# Side-chain requirements of a nanobody against a gluconate-specific IIA component

A surface that mixes charged and nonpolar groups poses a chemical problem: a binder must cover the hydrophobic side chains without stripping water from charges that it cannot pair. The site examined here, on the gluconate-specific IIA component of the Anaerostipes PTS system, was of this kind. Its helices presented several glutamates beside aliphatic residues and a tryptophan, with polar loops nearby.

Target sequence: MTEFMLLTHGDWGTSLLESARMIVGNIHGVHIFPLYPEDALADYTEKIRDVLDKEDGRQILMISDLNGGTTSNVAAVFSRTYENVSAVCGLGMEMMIAASELREELEGKELAKAVLSWTAEKNRDLECD

Starting nanobody (VHH) sequence: DVQLVESGGGLVQAGGSLRLSCAASGFTFGYNYMTWGRQAPGKGREWVSGIIEIFRSSGYASSVKGRFTISRDNAKNTLYLQMNNLKPEDTALYYCAKKQVIDGERVRYWGQGTQVTVSS

This is the structural model for those sequences.
Amino acid sequence: MTEFMLLTHGDWGTSLLESARMIVGNIHGVHIFPLYPEDALADYTEKIRDVLDKEDGRQILMISDLNGGTTSNVAAVFSRTYENVSAVCGLGMEMMIAASELREELEGKELAKAVLSWTAEKNRDLECD
Amino acid sequence: DVQLVESGGGLVQAGGSLRLSCAASGFTFGYNYMTWGRQAPGKGREWVSGIIEIFRSSGYASSVKGRFTISRDNAKNTLYLQMNNLKPEDTALYYCAKKQVIDGERVRYWGQGTQVTVSS
């Protein structure tokens, strides 16, 4: 089953995951990589690489928080470098929940594509209900 | 205990429509994720569509998006799959599945399936 790596500016990925678990039950195989202003980029990427090298060829979906930001750039590089890594951006409650359900049916690039499709246009004006 | 019974399958010509139903029993409160899957002869199972009822959140496999619509009738505790513009490639055993949370863990239940055959 595909494992998740959450790449976020600051440690809000931990709180997001806990909130998602309160609603949908346990979500296993999630690794959290907060990026802080004081972090050296090389040290950040080495932490991620250390975990990737231990995954024994399992499929990985990296989910970053900010398109165009450092976390997304790092995820994109890993997805081009490792054949078992796919990467999407736009981490939030909808994406975390969708990914957790879809990985039971899909993996790899198919999982990434489905996660993006599921969460497309989920932001909406609540007055339109 | 949770039981899922599918119905509404049959033989239909290409371009036609069918509406599948999945009657669920053993209702529980809280998180529910329900799906339609299918299995064609000689192929593995394929996810078709899913719905998270309490979030009004649904999604579709790319192969059926725009043609199939998942919905639920809470009063009848029934999940539906409206299938339009059917193609021979849609021929499969269609089954529903339900996931719920018991003691913090996800538990999955399966129906036996209903056959859909699309002829040219």
């Amino acid at each position: 089953m595909t494992e998740f790596m959450l790449l976020t500016h600051g440690d809000w990925g931990t709180s997001l995951l806990e909130s998602a678990r309160m609603i949908v039950g346990n979500i296993h195989g999630v690794h959290i990589f907060p990026l802080y202003p004081e972090d050296a980029l090389a040290d950040y990427t080495e932490k991620i690489r250390d975990v990737l090298d231990k995954e024994d060829g399992r499929q990985i979906l990296m989910i970053s928080d900010l398109n165009g930001g450092t976390t997304s750039n790092v995820a994109a590089v890993f997805s081009r470098t490792y054949e078992n890594v796919s990467a999407v951006c736009g981490l939030g409650m909808e994406m975390m929940i969708a990914a957790s359900e879809l990985r039971e049916e899909l993996e790899g690039k198919e999982l990434a594509k489905a996660v993006l499709s599921w969460t497309a246009e989920k932001n909406r004006d609540l007055e339109c209900d | 205990d949770v039981q899922l019974v599918e119905s509404g399958g049959g033989l239909v010509q290409a371009g036609g429509s069918l509406r599948l139903s999945c009657a669920a029993s053993g209702f529980t409160f809280g998180y529910n994720y329900m799906t339609w899957g299918r299995q064609a002869p000689g192929k593995g199972r394929e996810w078709v569509s899913g719905i998270i009822e309490i979030f009004r959140s649904s999604g579709y496999a790319s192969s059926v998006k725009g043609r199939f619509t998942i919905s639920r009738d809470n009063a009848k505790n029934t999940l539906y799959l409206q299938m339009n513009n059917l193609k021979p490639e849609d021929t499969a055993l269609y089954y529903c599945a339900k996931k719920q949370v018991i003691d913090g863990e996800r538990v999955r239940y399966w129906g036996q399936g209903t056959q859909v055959t699309v002829s040219s």

All complexes were modelled, and all binding outcomes were predicted from them rather than measured. Residues were numbered sequentially along each chain, not by an antibody scheme. Each mutant was compared with the parent, meaning the best design up to that point.

## CDR3 and the glutamate cluster

The first mutant carried R to P at position 106, in CDR3. The arginine had formed salt bridges with target E101 and E104, hydrogen-bonded to S100 and the V24 backbone, and rested against V24. Per the model, the substitution probably raised affinity, and the mutant became the parent. P106 made no persistent target contact, so the contacts did not explain the gain; proline may have favored a suitable loop conformation.

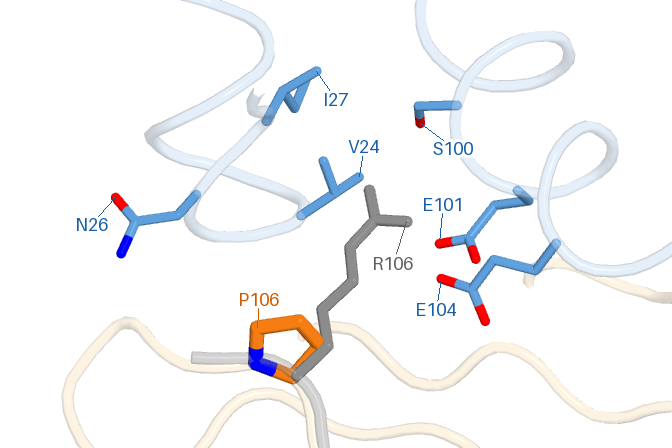
R to P at position 106, with the old side chain gray, the new one orange, and target residues including V24, S100, E101 and E104 blue. Only one of the repeated predictions is pictured each time, with dashes for its possible hydrogen bonds; only those that persist from model to model count as bonds in the text.

## CDR1 and CDR2 along the helical face

In CDR2, S to D at position 58 replaced a serine joined to target K122 by a backbone hydrogen bond. The predicted outcome was essentially unchanged affinity, and the parent was kept. D58 made the same bond, which presumably depended little on the side chain.

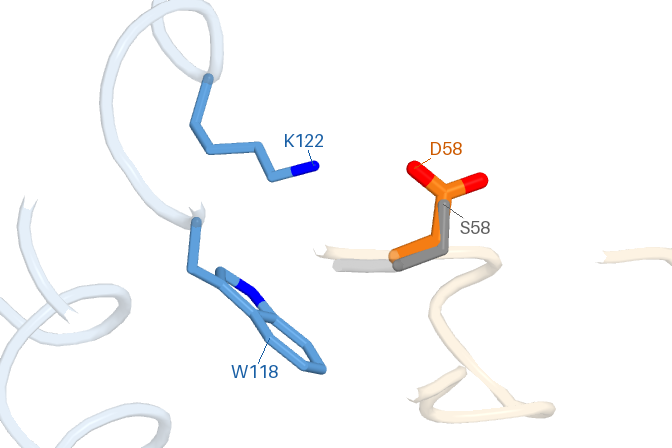
S to D at position 58, with target W118 and K122.

The substitution F to S at position 29 removed a CDR1 ring that had no stable contact with the target. The computed binding call was a gain, and S29 was carried forward. The serine made no lasting contact either, although binder P106 now lay against target G25. An indirect effect on loop arrangement was plausible, but the cause remained unclear.

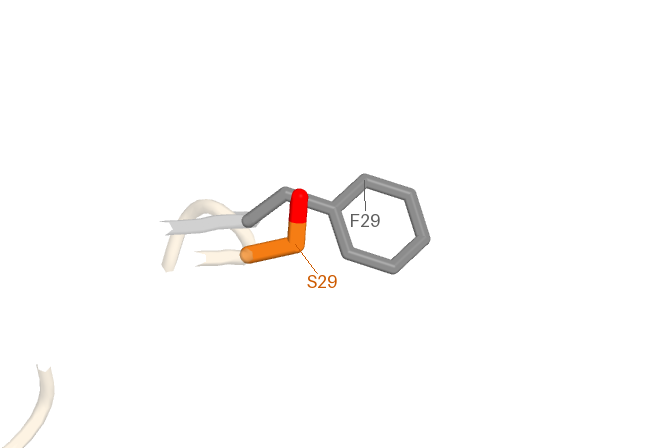
F to S at position 29, with no target residue near enough to be drawn.

The next mutant combined Y to F at position 33, I to T at position 52 and S to G at position 58. In the parent, Y33 of CDR1 lay against target E101 and W118, I52 also met W118, and S58 now only grazed it. According to the model, the combination probably left affinity unaltered, and it was not retained. F33 kept both packing partners, while T52 and G58 merely brushed W118. Binder F55 moved from target I97 to A98 and W118, and binder I54 reached I97. Small gains and losses may have cancelled.

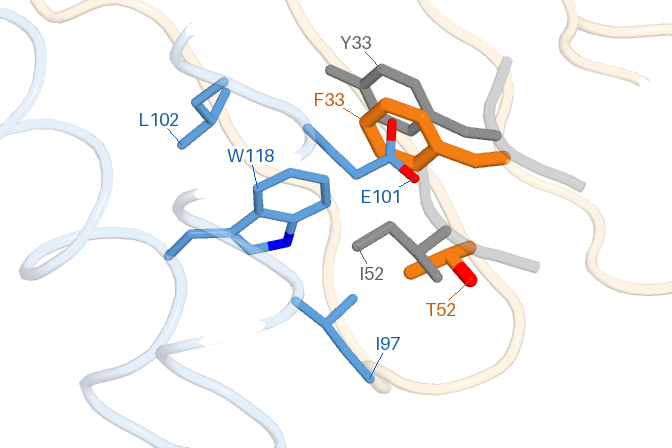
Y to F at position 33 and I to T at position 52, with target I97, E101, L102 and W118.

Y to R at position 33 exchanged the ring lying on target E101 and W118 for a flexible cation. A loss of affinity was predicted, so the tyrosine stayed. R33 formed salt bridges with E101, E104 and E105 but left W118, and the binder's framework residue W47 lost its packing on target L102 and W118. The added charge pairs apparently could not repay the lost aromatic packing.

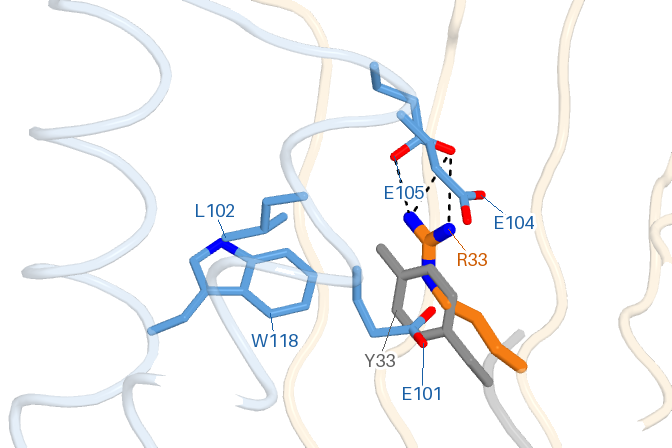
Y to R at position 33, with target residues including E101, E104, E105 and W118.

Another mutant joined Y to N at position 31, F to L at position 55 and S to V at position 58. Y31 had contacted target I23, V24 and E101, with a hydrogen bond to the last; F55 had rested on I97, and S58 had skimmed W118. The modelled call was a large gain in binding, and all three substitutions entered the parent. N31 had no steady partner, and V58 remained marginal. L55, however, fitted against target E94, I97 and A98 and made a backbone hydrogen bond to K122. Binder Y33 traded W118 for packing and a hydrogen bond with target E105, while I52 gained A98 and W47 lost L102 and L106. Leucine may have seated CDR2 better, but no substitution could be credited alone.

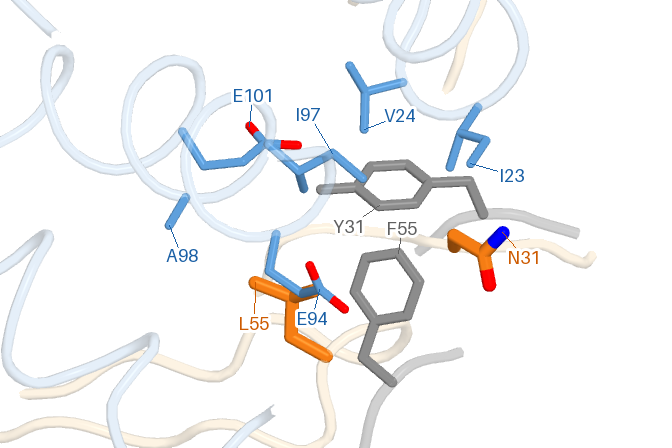
F to L at position 55 and Y to N at position 31, with target I23, V24, E94, I97, A98 and E101.

In this parent, Y to T at position 33 shortened a side chain that spanned target E101 and E105 and hydrogen-bonded to the latter. The model indicated that affinity probably fell sharply, and the mutant was set aside. T33 still touched E101, and both it and binder N31 hydrogen-bonded there, but its contact with target E105 was gone. Together with the phenylalanine and arginine mutants, this suggested a need for an aromatic ring.

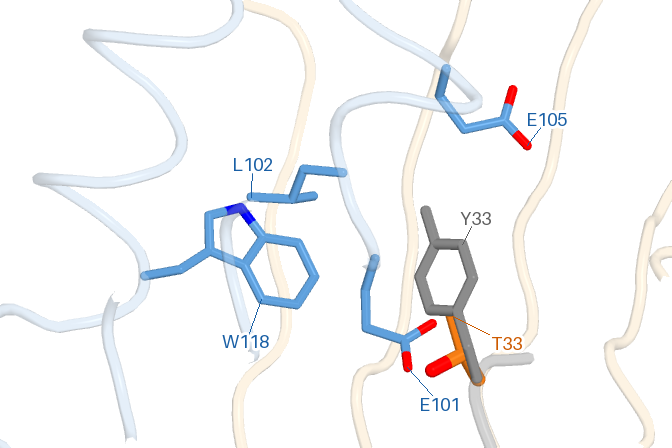
Y to T at position 33, with target E101, L102, E105 and W118.

## The bases of CDR2 and CDR3

I to P at position 51 altered a CDR2 residue that scarcely reached target W118. The prediction was a large loss of affinity, and the parent stood. The mutant could not be placed reliably on the target, so its contacts were unknown. Proline lacks an amide hydrogen and may have disrupted the strand leading into the loop.

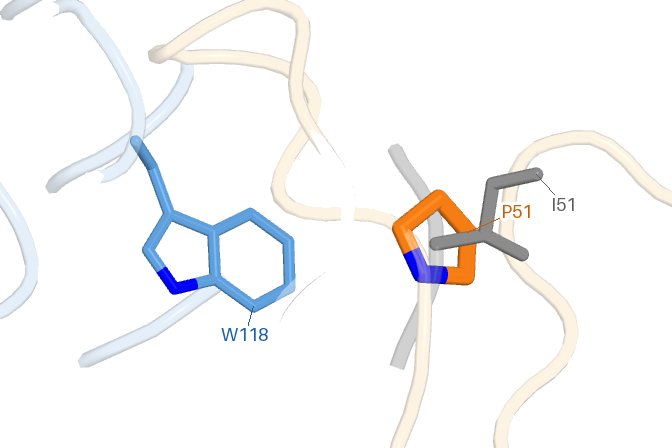
I to P at position 51, overlaid on the parent's pose beside target W118.

In CDR3, K to N at position 99 replaced a lysine that formed salt bridges with target E101 and E104. The computed call was a loss of binding, and K99 was retained. N99 offered only a hydrogen bond to E101, although binder Y33 regained W118. A short, neutral amide was probably a poor match for two carboxylates.

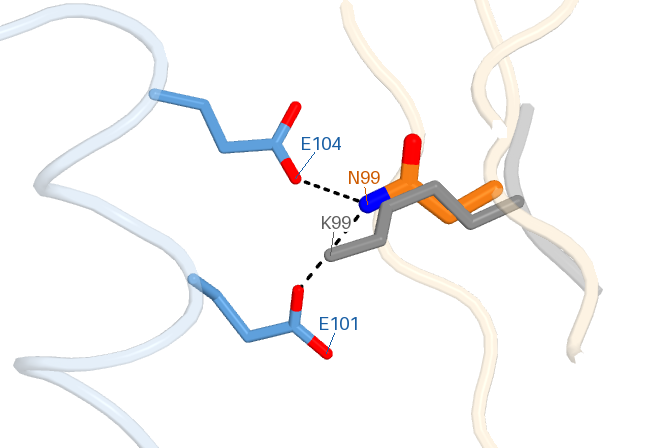
K to N at position 99, with target E101 and E104.

I to M at position 51 put an unbranched side chain in place of the isoleucine at the fringe of target W118. Per the model, affinity probably did not change, and I51 was kept. Methionine touched W118 just as lightly, consistent with a position that mainly supported the binder's own structure.

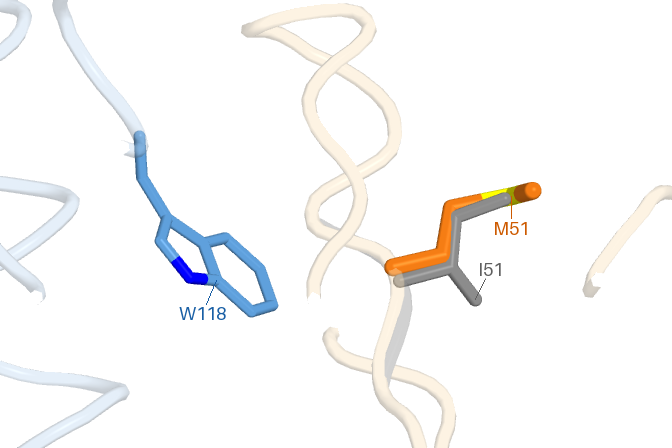
I to M at position 51, with target W118.

## The tryptophan and the aliphatic patches

G to K at position 59 added a long, charged side chain where CDR2 had made only glancing contact with target W118. The predicted outcome was a large drop in affinity, and the glycine stayed. K59 lay against target S117 and W118 and hydrogen-bonded to S117. Despite these and other new contacts, binder L55 and S57 lost their hydrogen bonds to K122, and I52 left E101. The added bulk probably displaced CDR2.

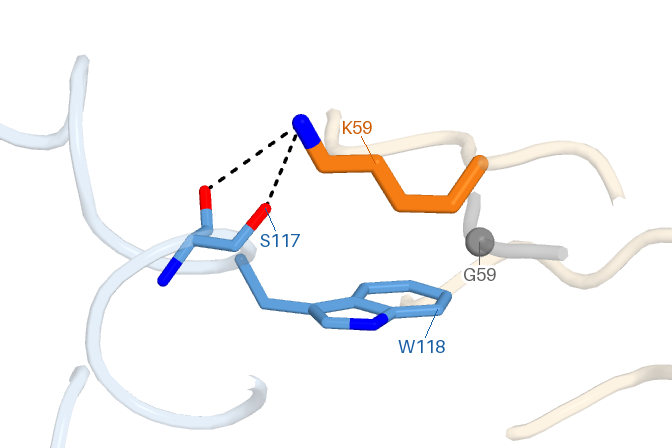
G to K at position 59, with target S117 and W118.

L to V at position 55 shortened the residue that covered target E94, I97 and A98 and bonded through its backbone to K122. The modelled binding call was a large loss, so leucine was retained. V55 reached only E94, and neither it nor binder S57 bonded to K122, although binder I54 picked up I97. The β-branched valine seemed too short to fill this patch.

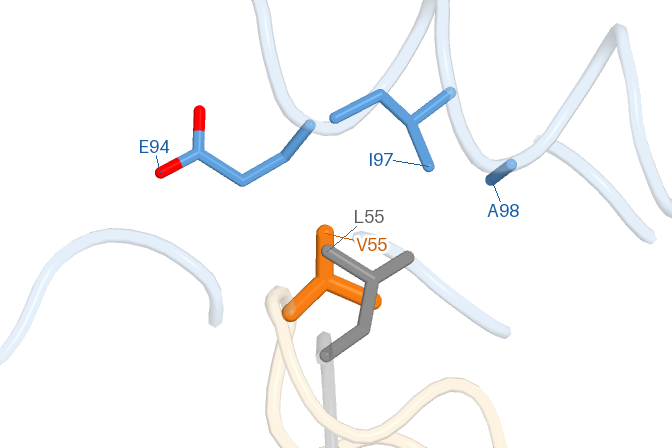
L to V at position 55, with target E94, I97 and A98.

V to I at position 101 enlarged a CDR3 residue resting on target G25. By the model's estimate, affinity probably stayed about the same, and the parent was unchanged. I101 reached target V24 as well as G25, but the extra contact evidently counted for little.

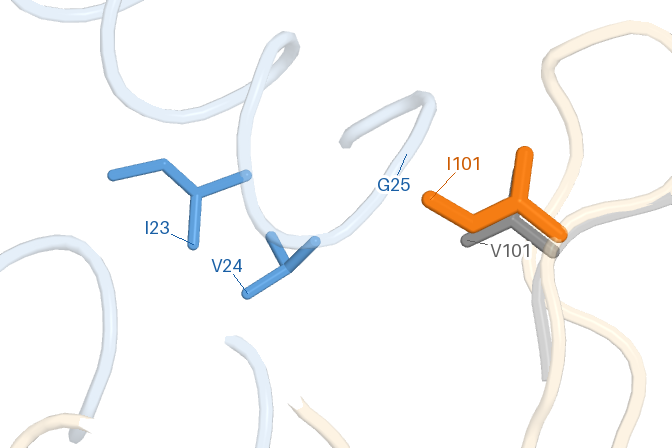
V to I at position 101, with target I23, V24 and G25.

G to V at position 50 introduced a branched side chain at the start of CDR2, where glycine had hardly met target W118. A large loss of affinity was predicted, and the substitution was dropped. V50 did pack against W118, but binder Y33 lost its hold on target E105, and I52 separated from A98. Valine probably took up room that its neighbours needed.

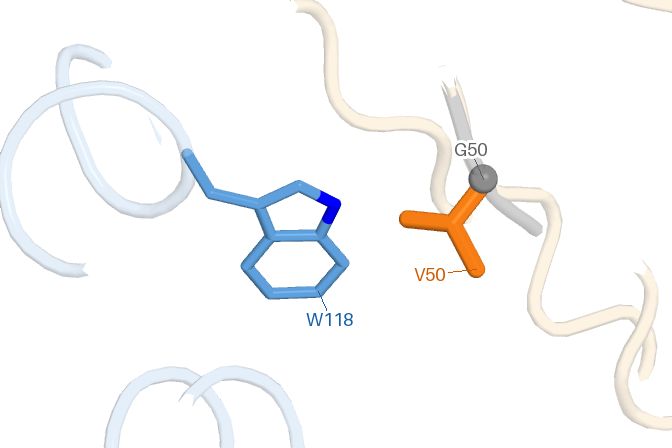
G to V at position 50 beside target W118, with the parent overlaid on the mutant's pose.

## Across CDR2 and CDR3

G to A at position 59 was combined with K to S at position 99 and P to A at position 106. G59 had grazed target W118, K99 had paired with E101 and E104, and P106 had lain against G25 and N26. The computed call was a large loss of binding, and none was adopted. No dependable complex emerged from which to read contacts. The result agreed with the earlier mutants at positions 59 and 99, but the individual effects could not be separated.

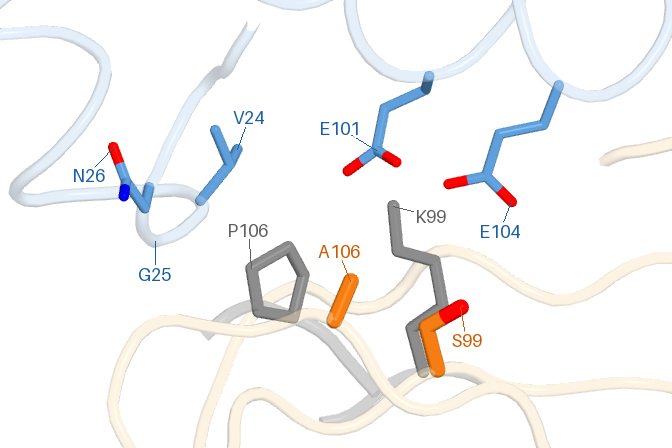
K to S at position 99 and P to A at position 106, overlaid on the parent's pose with target residues including G25, N26, E101 and E104.

## The interface as a whole

The best design carried S29, N31, L55, V58 and P106. Its interface was modelled with confidence, and its predicted binding ranked far above that of the starting nanobody.

Final sequence: DVQLVESGGGLVQAGGSLRLSCAASGFTSGNNYMTWGRQAPGKGREWVSGIIEILRSVGYASSVKGRFTISRDNAKNTLYLQMNNLKPEDTALYYCAKKQVIDGEPVRYWGQGTQVTVSS

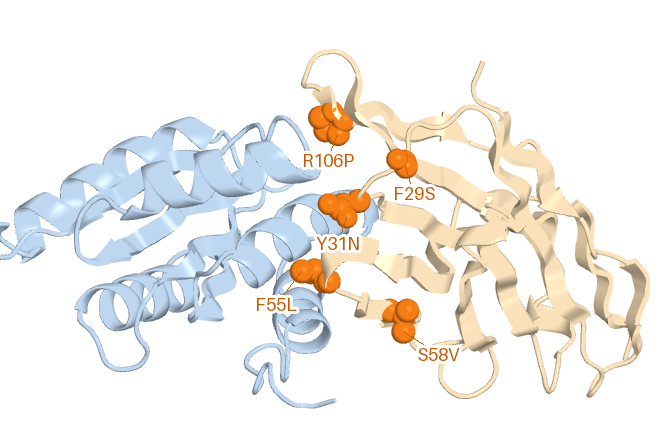
The final complex, with the target pale blue, the binder pale orange, and side chains that differ from the start as orange spheres.

On the nonpolar face, the predictions favored leucine at binder position 55 against target I97 and A98. Binder W47, I52 and S57 covered W118, and L55 and S57 hydrogen-bonded to K122. At the glutamate cluster, they favored an aromatic residue at position 33 and a cationic lysine at 99, accompanied by the salt bridges of binder R108, which was never varied. Along target G25, N26 and H28 ran binder V101, G104, E105 and P106, with proline preferred to arginine at 106. Away from the contact surface, serine was preferred to phenylalanine at 29.

The predictions tolerated several residues at position 58 and conservative exchanges at 51 and 101. They argued against replacing the glycines at 50 and 59 with bulkier residues, placing proline at 51, shortening L55, removing the ring at 33 or neutralizing K99. An added contact or salt bridge was generally not favored when it came at the expense of the surrounding packing.